The target is a MerR family DNA-binding transcriptional regulator from the Patescibacteria group.

Target sequence: MLIKKEMVTIKSAAEILGISTSALRDWDKKGLLKAERNPQNGYRLYRLSDLGKMTDKIKNKRTQIE

Starting nanobody, numbered sequentially along its chain: QVQLQESGGGLVAAGGSLRLSCAASGNIDNIVVTGWYRQAPGKERELVASIFWGGSTIYADSVKGRFTISRDNAKNTVYLAMASLKPEDTAVYYCAAFGISDENESYGYVDLKAYWGQGTQVTVSS

Co-folded model of the target and the binder:
């Protein structure tokens, strides 16, 4: 159970949130949902607990990509 | 393996209510997120609501205040209570569960596998 609080890939995060990976990159750049970087390859990683928390904040701002 | 069975869809008049159920079976110990997604004809599938194993919930803006996601851990079932239904809510609703599938040591992260139900039709008549 406790091991289920892990970092996930941008693909997994996008699938959970029902948005594009491009939107997630933009949200990271804007500080709306911050990603960490895998030091081996530089790819974005998202904390699973942040997805559940950050979405409450996102509901107040709506997707800003036009 | 995880199997998901949706139920509770149907035809309902605008302003009406439905409750969808998503019963999970199989190797469910690694499921970290379960949610509802919908797809209307000619549109991409979109998130409706998700519930995380820690209890946090997220909702699409279009359903906030009208839909509620909840979980009954004793029955391994996630529900979507839909109220104040509108014709634009018409879609096939899919349950999806996301589980840790492969714990190969990739630096500090896990891979998730998505398991999808067959879908249940919700039709809201005007």
């Amino acid at each position: 159970m406790l091991i289920k609080k892990e970092m996930v890939t941008i693909k997994s995060a996008a699938e959970i949130l029902g948005i594009s990976t491009s939107a997630l990159r933009d949200w990271d750049k804007k500080g709306l949902l911050k990603a960490e970087r895998n030091p081996q390859n530089g790819y974005r990683l998202y904390r699973l607990s942040d997805l559940g928390k950050m979405t409450d904040k996102i509901k107040n701002k709506r997707t800003q990509i036009e | 393996q995880v199997q998901l069975q949706e139920s509770g869809g149907g035809l309902v008049a605008a302003g009406g209510s439905l409750r969808l159920s998503c019963a999970a079976s199989g190797n469910i110990d690694n499921i970290v997120v379960t949610g509802w997604y919908r797809q209307a004809p000619g549109k991409e599938r979109e998130l409706v609501a998700s519930i995380f194993w820690g209890g946090s919930t997220i909702y699409a803006d279009s359903v906030k205040g009208r839909f509620t996601i909840s979980r009954d851990n004793a029955k391994n079932t996630v529900y979507l209570a839909m109220a104040s239904l509108k014709p634009e809510d018409t879609a096939v609703y899919y349950c999806a569960a996301f589980g840790i599938s492969d714990e190969n040591e990739s630096y500090g992260y896990v891979d998730l596998k998505a398991y999808w139900g067959q879908g249940t039709q919700v039709t809201v008549s005007s």

All structures, and every judgment of whether a mutation strengthens, weakens or preserves binding, are computed rather than measured.

Round 1 makes E103Y in the binder's CDR3, where the glutamate has no lasting contact with the target. Predicted binding rises, and the variant becomes the reference, the design on which further mutations are made and judged. Y103 only grazes target K4 and E6, so the contacts explain little, though removing a negative charge near E6 may help.

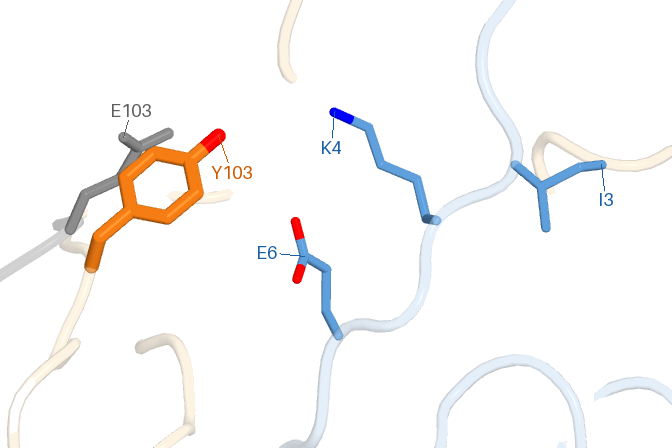
E103Y near target I3, K4 and E6, with the old side chain gray, the new one orange and target residues blue. Dashes in these pictures mark polar contacts in a single prediction; the discussion ignores those that don't recur across predictions.

Round 2 makes V33W in CDR1, where the valine rests against target I16. The binder is expected to grip far more loosely than the reference, so V33 stays. No reliable binding geometry emerges, plausibly because the bulky indole cannot fit where a small valine sits.

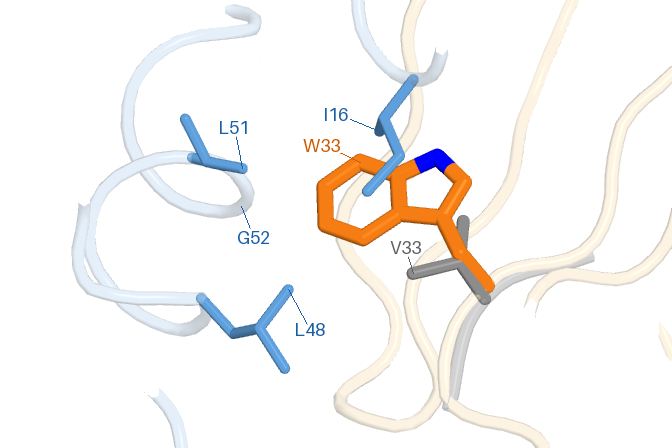
V33W beside target I16, L48, L51 and G52.

Round 3 introduces T57S/I58Q/V110T. In CDR2, T57 grazes target G52 and T55, and I58 lies against G52. In CDR3, V110 meets target E6 and shares a backbone hydrogen bond with M7. Against the reference, computed binding is far inferior, and the set is dropped. The binder cannot be placed with confidence. Making positions 58 and 110 polar may be the cause, but no mutation is tested alone.

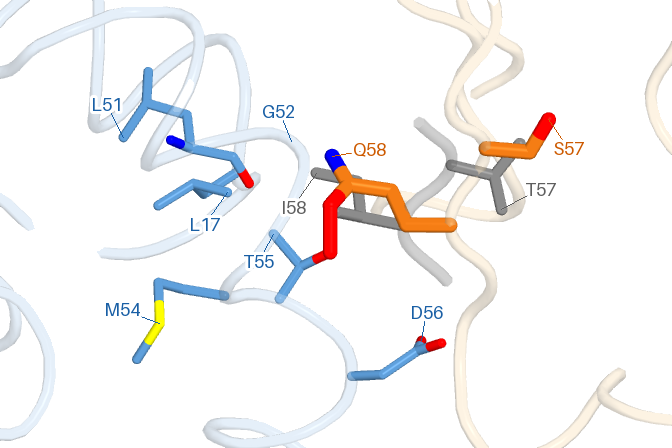
I58Q and T57S near target L17, G52, M54 and T55.

Round 4 introduces T57L/I58L/G99Q/V110L, revisiting the positions facing target G52, T55, E6 and M7 and adding CDR3's G99, which has no steady partner. The modelled complex is likely tighter, and this becomes the reference. L58 now lies against target M54 and T55. L110 keeps its predecessor's contacts and adds target K5, which binder Y103 also engages. L57 only brushes target G52, and Q99 stays free. Broader nonpolar contact at 58 and 110 is a reasonable explanation, though the credit cannot be divided.

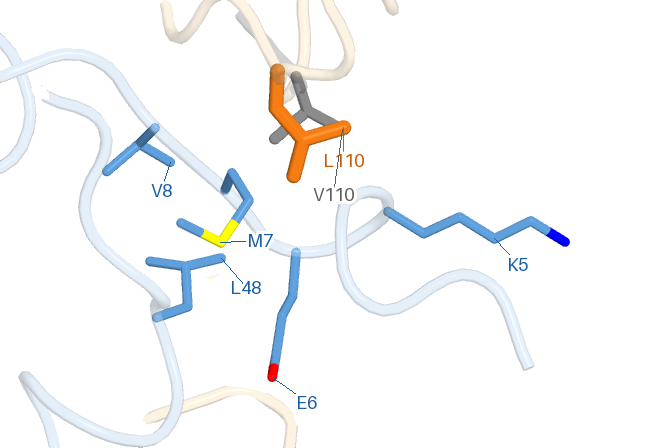
V110L among target K5, E6, M7, V8 and L48.

Round 5 introduces F52K/Y59T/Y107S. In CDR2, F52 sits against target I16, L51 and G52, and Y59 has a backbone hydrogen bond with T55. In CDR3, Y107 lies on target N38 and Q40. What follows for predicted binding is severe impairment, and the reference stands. The binder shifts, and the new residues merely skim the target, K52 at E6, T59 at T55 and S107 at K5, N38 and P39. A charged lysine probably suits the nonpolar patch poorly, although the lost tyrosines may also matter.

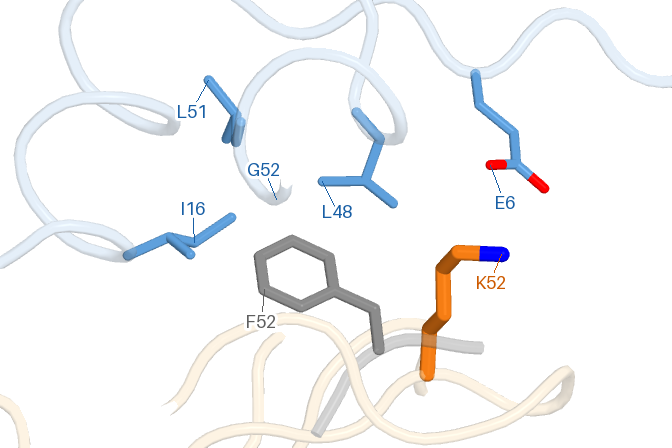
F52K with target E6, I16, L48, L51 and G52.

Round 6 makes S101A/S106R/D111E, at CDR3 positions lacking steady target contacts. Computed binding rises, and all three enter the reference. R106 forms a backbone hydrogen bond with target Q40, while A101 and E111 remain unengaged. Binder Y107 gains a backbone hydrogen bond with target N38, and framework D61 a salt bridge with target K59, although binder Y109 leaves target M7. The loop may be better seated along target N38 to Q40, an effect of the set as a whole.

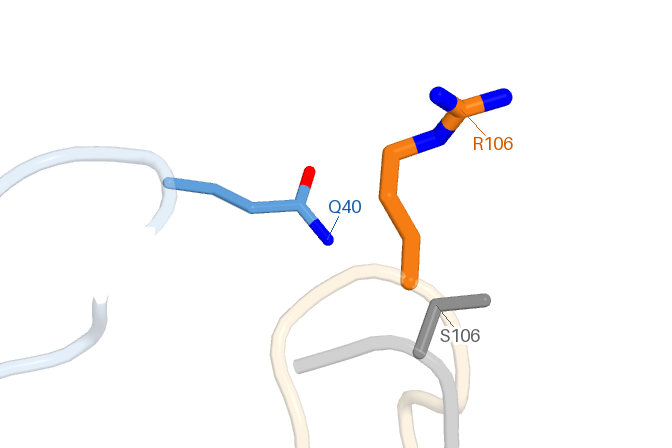
S106R beside target Q40.

Round 7 applies F52T/W53A/F98I/Y103E across CDR2 and CDR3. F52 covers target I16, L51 and G52, W53 meets M1, F98 meets E15 and I16, and Y103 meets K5. The predicted grip is far looser, and the variant is discarded. No dependable pose is found. Removing four aromatic rings likely strips away too much contact surface.

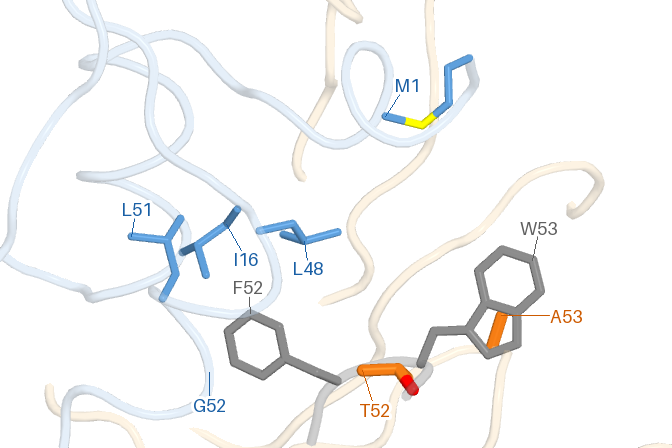
F52T and W53A with target M1, I16, L48, L51 and G52.

Round 8 makes Y103M, replacing the ring that lies against target K5. Modelled binding is inferior to that of the reference, which keeps its tyrosine. M103 turns to target I3, and binder L110 loses target K5 and V8, although binder Y109 regains M7. A flat ring may support the lysine's aliphatic stem better than a flexible thioether does.

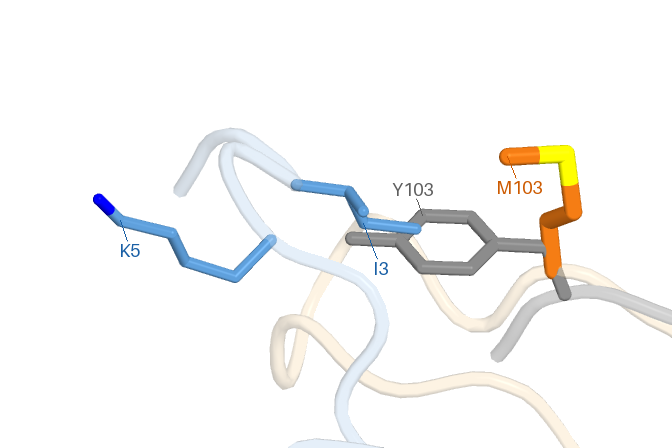
Y103M near target I3 and K5.

Round 9 makes D29F in CDR1, where the aspartate has no steady target partner in the reference. The computed complex is likely no different in strength, and D29 is retained. F29 finds no partner either, and a hydrophobic ring presumably earns nothing without a surface to cover. Framework K64 comes near the like-charged target K59 at no evident net cost.

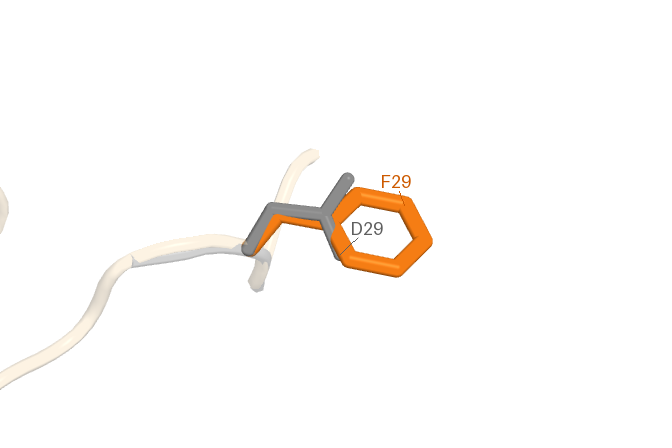
D29F, with no target residue close enough to draw.

Round 10 makes F52I, at the CDR2 contact with target I16, L51 and G52. The predicted consequence is impaired binding, so F52 stays. I52 touches target L48 instead, and the salt bridges from framework D61 and K64 to target K59 and D56 disappear. Hydrophobicity alone seems insufficient here, and the ring's breadth and reach probably count.

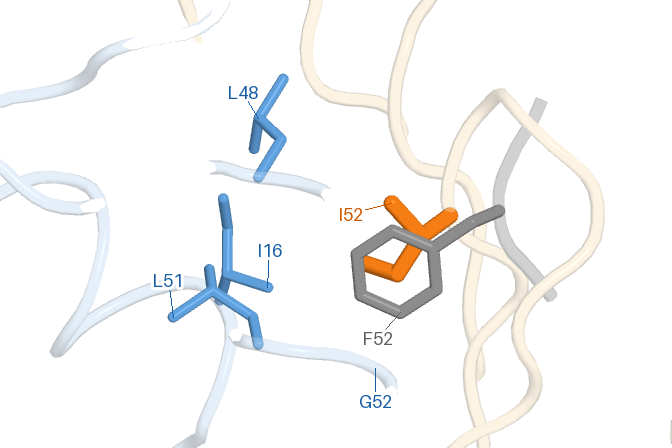
F52I among target I16, L48, L51 and G52.

Round 11 makes D102E, at a CDR3 aspartate without lasting target contact. Predicted binding stays level, and the reference is unchanged. E102 is equally unengaged, so lengthening the side chain while keeping its charge probably changes little for the target.

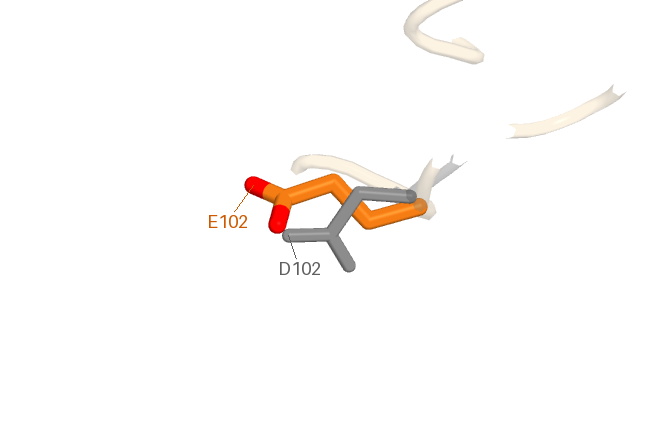
D102E, with no target residue within drawing range.

Round 12 applies Y103T/E105P/L110V to CDR3. Y103 rests on target K5, E105 has no steady partner, and L110 spans target K5, E6 and V8. The binder is expected to hold more loosely, and the set is rejected. T103 and P105 make no steady contact. V110 keeps target E6 and the backbone bond to M7 but loses K5 and V8, and both framework salt bridges go. Smaller side chains likely cover this stretch less well, though proline may also reshape the loop.

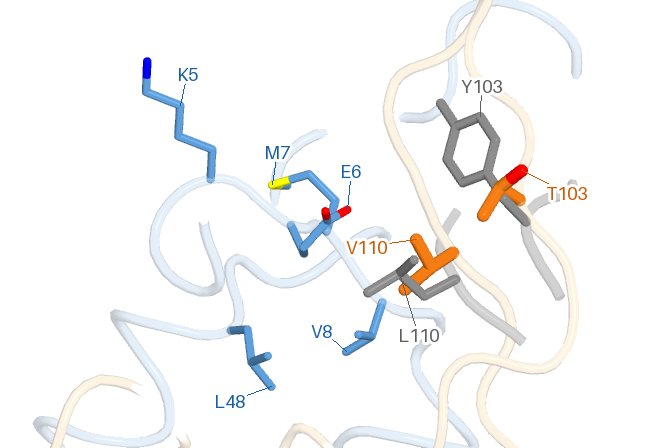
L110V and Y103T with target K5, E6, M7, V8 and L48.

Round 13 introduces W53F/L57P/E105M/G108D. In CDR2, W53 lies against target M1, and L57 brushes G52 and T55. In CDR3, E105 is free, and G108 brushes target M7 and L45. Computed binding proves inferior, and the reference holds. F53 loses target M1, M105 finds no partner, and P57 and D108 make only glancing contact. Binder S56, D61 and Y103 also lose their contacts with target G52, K59 and K5. The smaller ring or altered backbone preferences could be responsible.

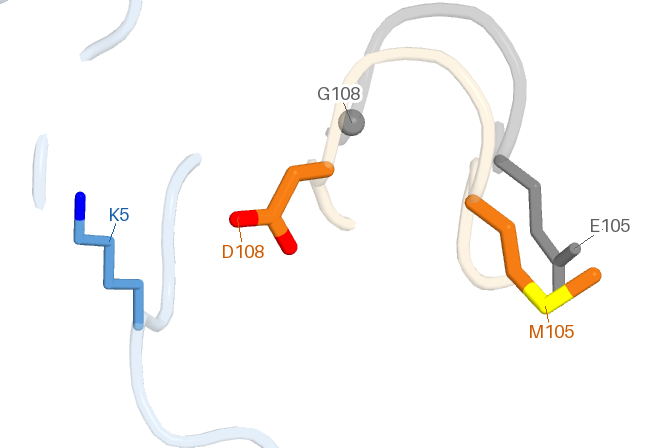
G108D and E105M with target K5.

Round 14 introduces W53D/Y103E/L110Y/E111D. W53 meets target M1, Y103 meets K5, L110 covers K5, E6 and V8, and E111 is unengaged. The modelled complex is likely looser, and nothing is carried forward. D53 and E103 have no steady partners, Y110 retains only target E6 and the M7 backbone bond, and D111 skims target T9 and S12. Binder Y107 also releases target N38. Trading aromatic surface for acidic side chains is a plausible cause, though Y110 may contribute.

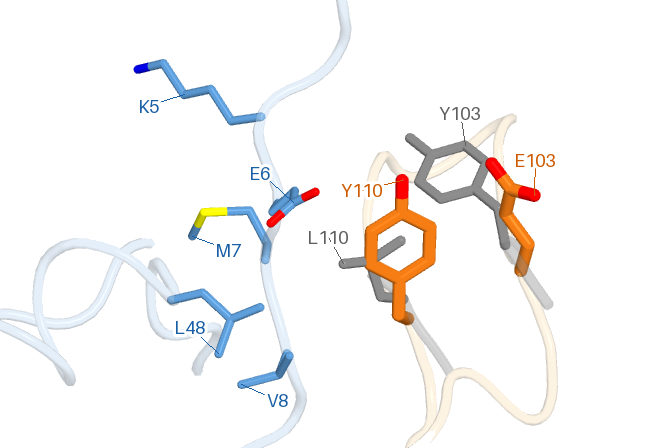
L110Y and Y103E with target K5, E6, M7, V8 and L48.

Round 15 makes Y103G, removing the side chain that lies on target K5. Impaired binding is predicted, and Y103 stays. G103 makes no steady contact, while binder Y107 loses target N38 and binder L110 loses V8. As with methionine, the effects spread to other residues, suggesting that the tyrosine also helps position CDR3.

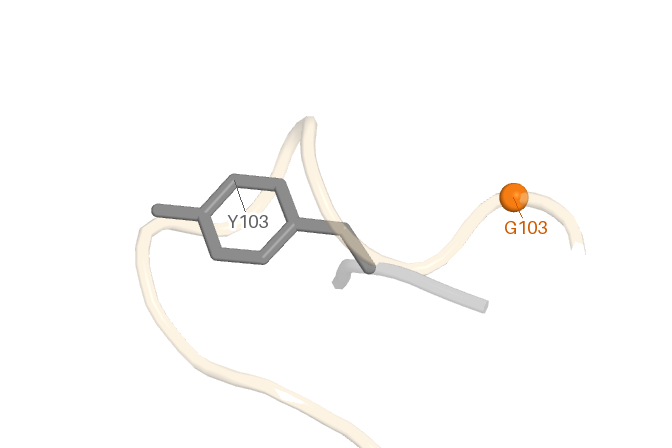
Y103G, with the old binder laid onto the new pose and no target residue near enough to draw.

Round 16 introduces F52L/Y59G/Y103F. F52 covers target I16, L51 and G52, Y59 now only grazes T55, and Y103 meets K5. Predicted binding drops sharply, and the reference is kept. The binder shifts, leaving L52 skimming target L48 and G52, G59 skimming T55 and I58, and both framework salt bridges broken. F103 still lies on target K5, so suspicion falls on the CDR2 mutations, although neither is isolated.

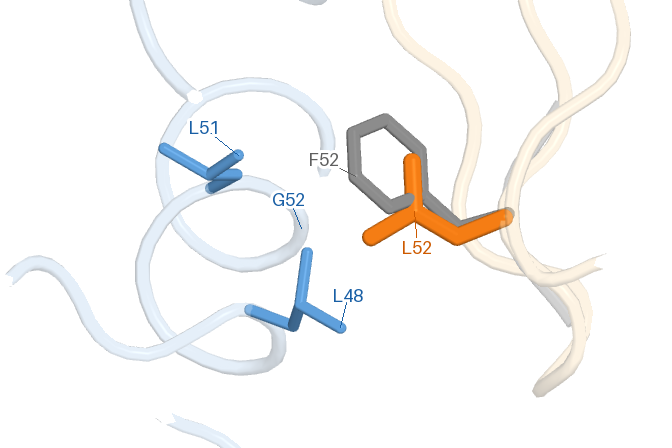
F52L near target L48, L51 and G52, with the old binder laid onto the new pose.

The best design is the reference from round 6, carrying T57L/I58L/G99Q/S101A/E103Y/S106R/V110L/D111E. It is predicted to bind far better than the starting nanobody, with moderate confidence in the modelled interface.

Final sequence: QVQLQESGGGLVAAGGSLRLSCAASGNIDNIVVTGWYRQAPGKERELVASIFWGGSLLYADSVKGRFTISRDNAKNTVYLAMASLKPEDTAVYYCAAFQIADYNERYGYLELKAYWGQGTQVTVSS

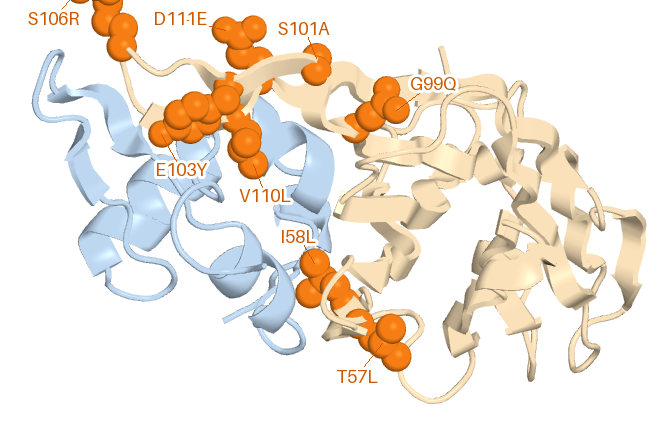
The whole final complex, with the target pale blue, the binder pale orange and side chains that differ from the start as orange spheres.

The predictions favor a binder that covers the target's nonpolar surface around I16, L51 and G52 with phenylalanine at position 52 and a small side chain such as valine at 33. They also favor tyrosine at 103 against target K5. Leucines at 58, against target M54 and T55, and at 110, against K5, E6 and V8 beside the backbone bond to M7, are supported only as parts of combined changes. The same holds for binder R106 and Y107 at target N38 to Q40, and for the rings of binder W53 and F98. Framework D61 and K64 add charges complementary to target K59 and D56.

The predictions discourage tryptophan at 33, aliphatic or polar replacements at 52, loss of the ring at 103 and, less certainly, polar side chains at 58 and 110. The mutations tried at 29 and 102, which do not reach the target, bring no predicted gain.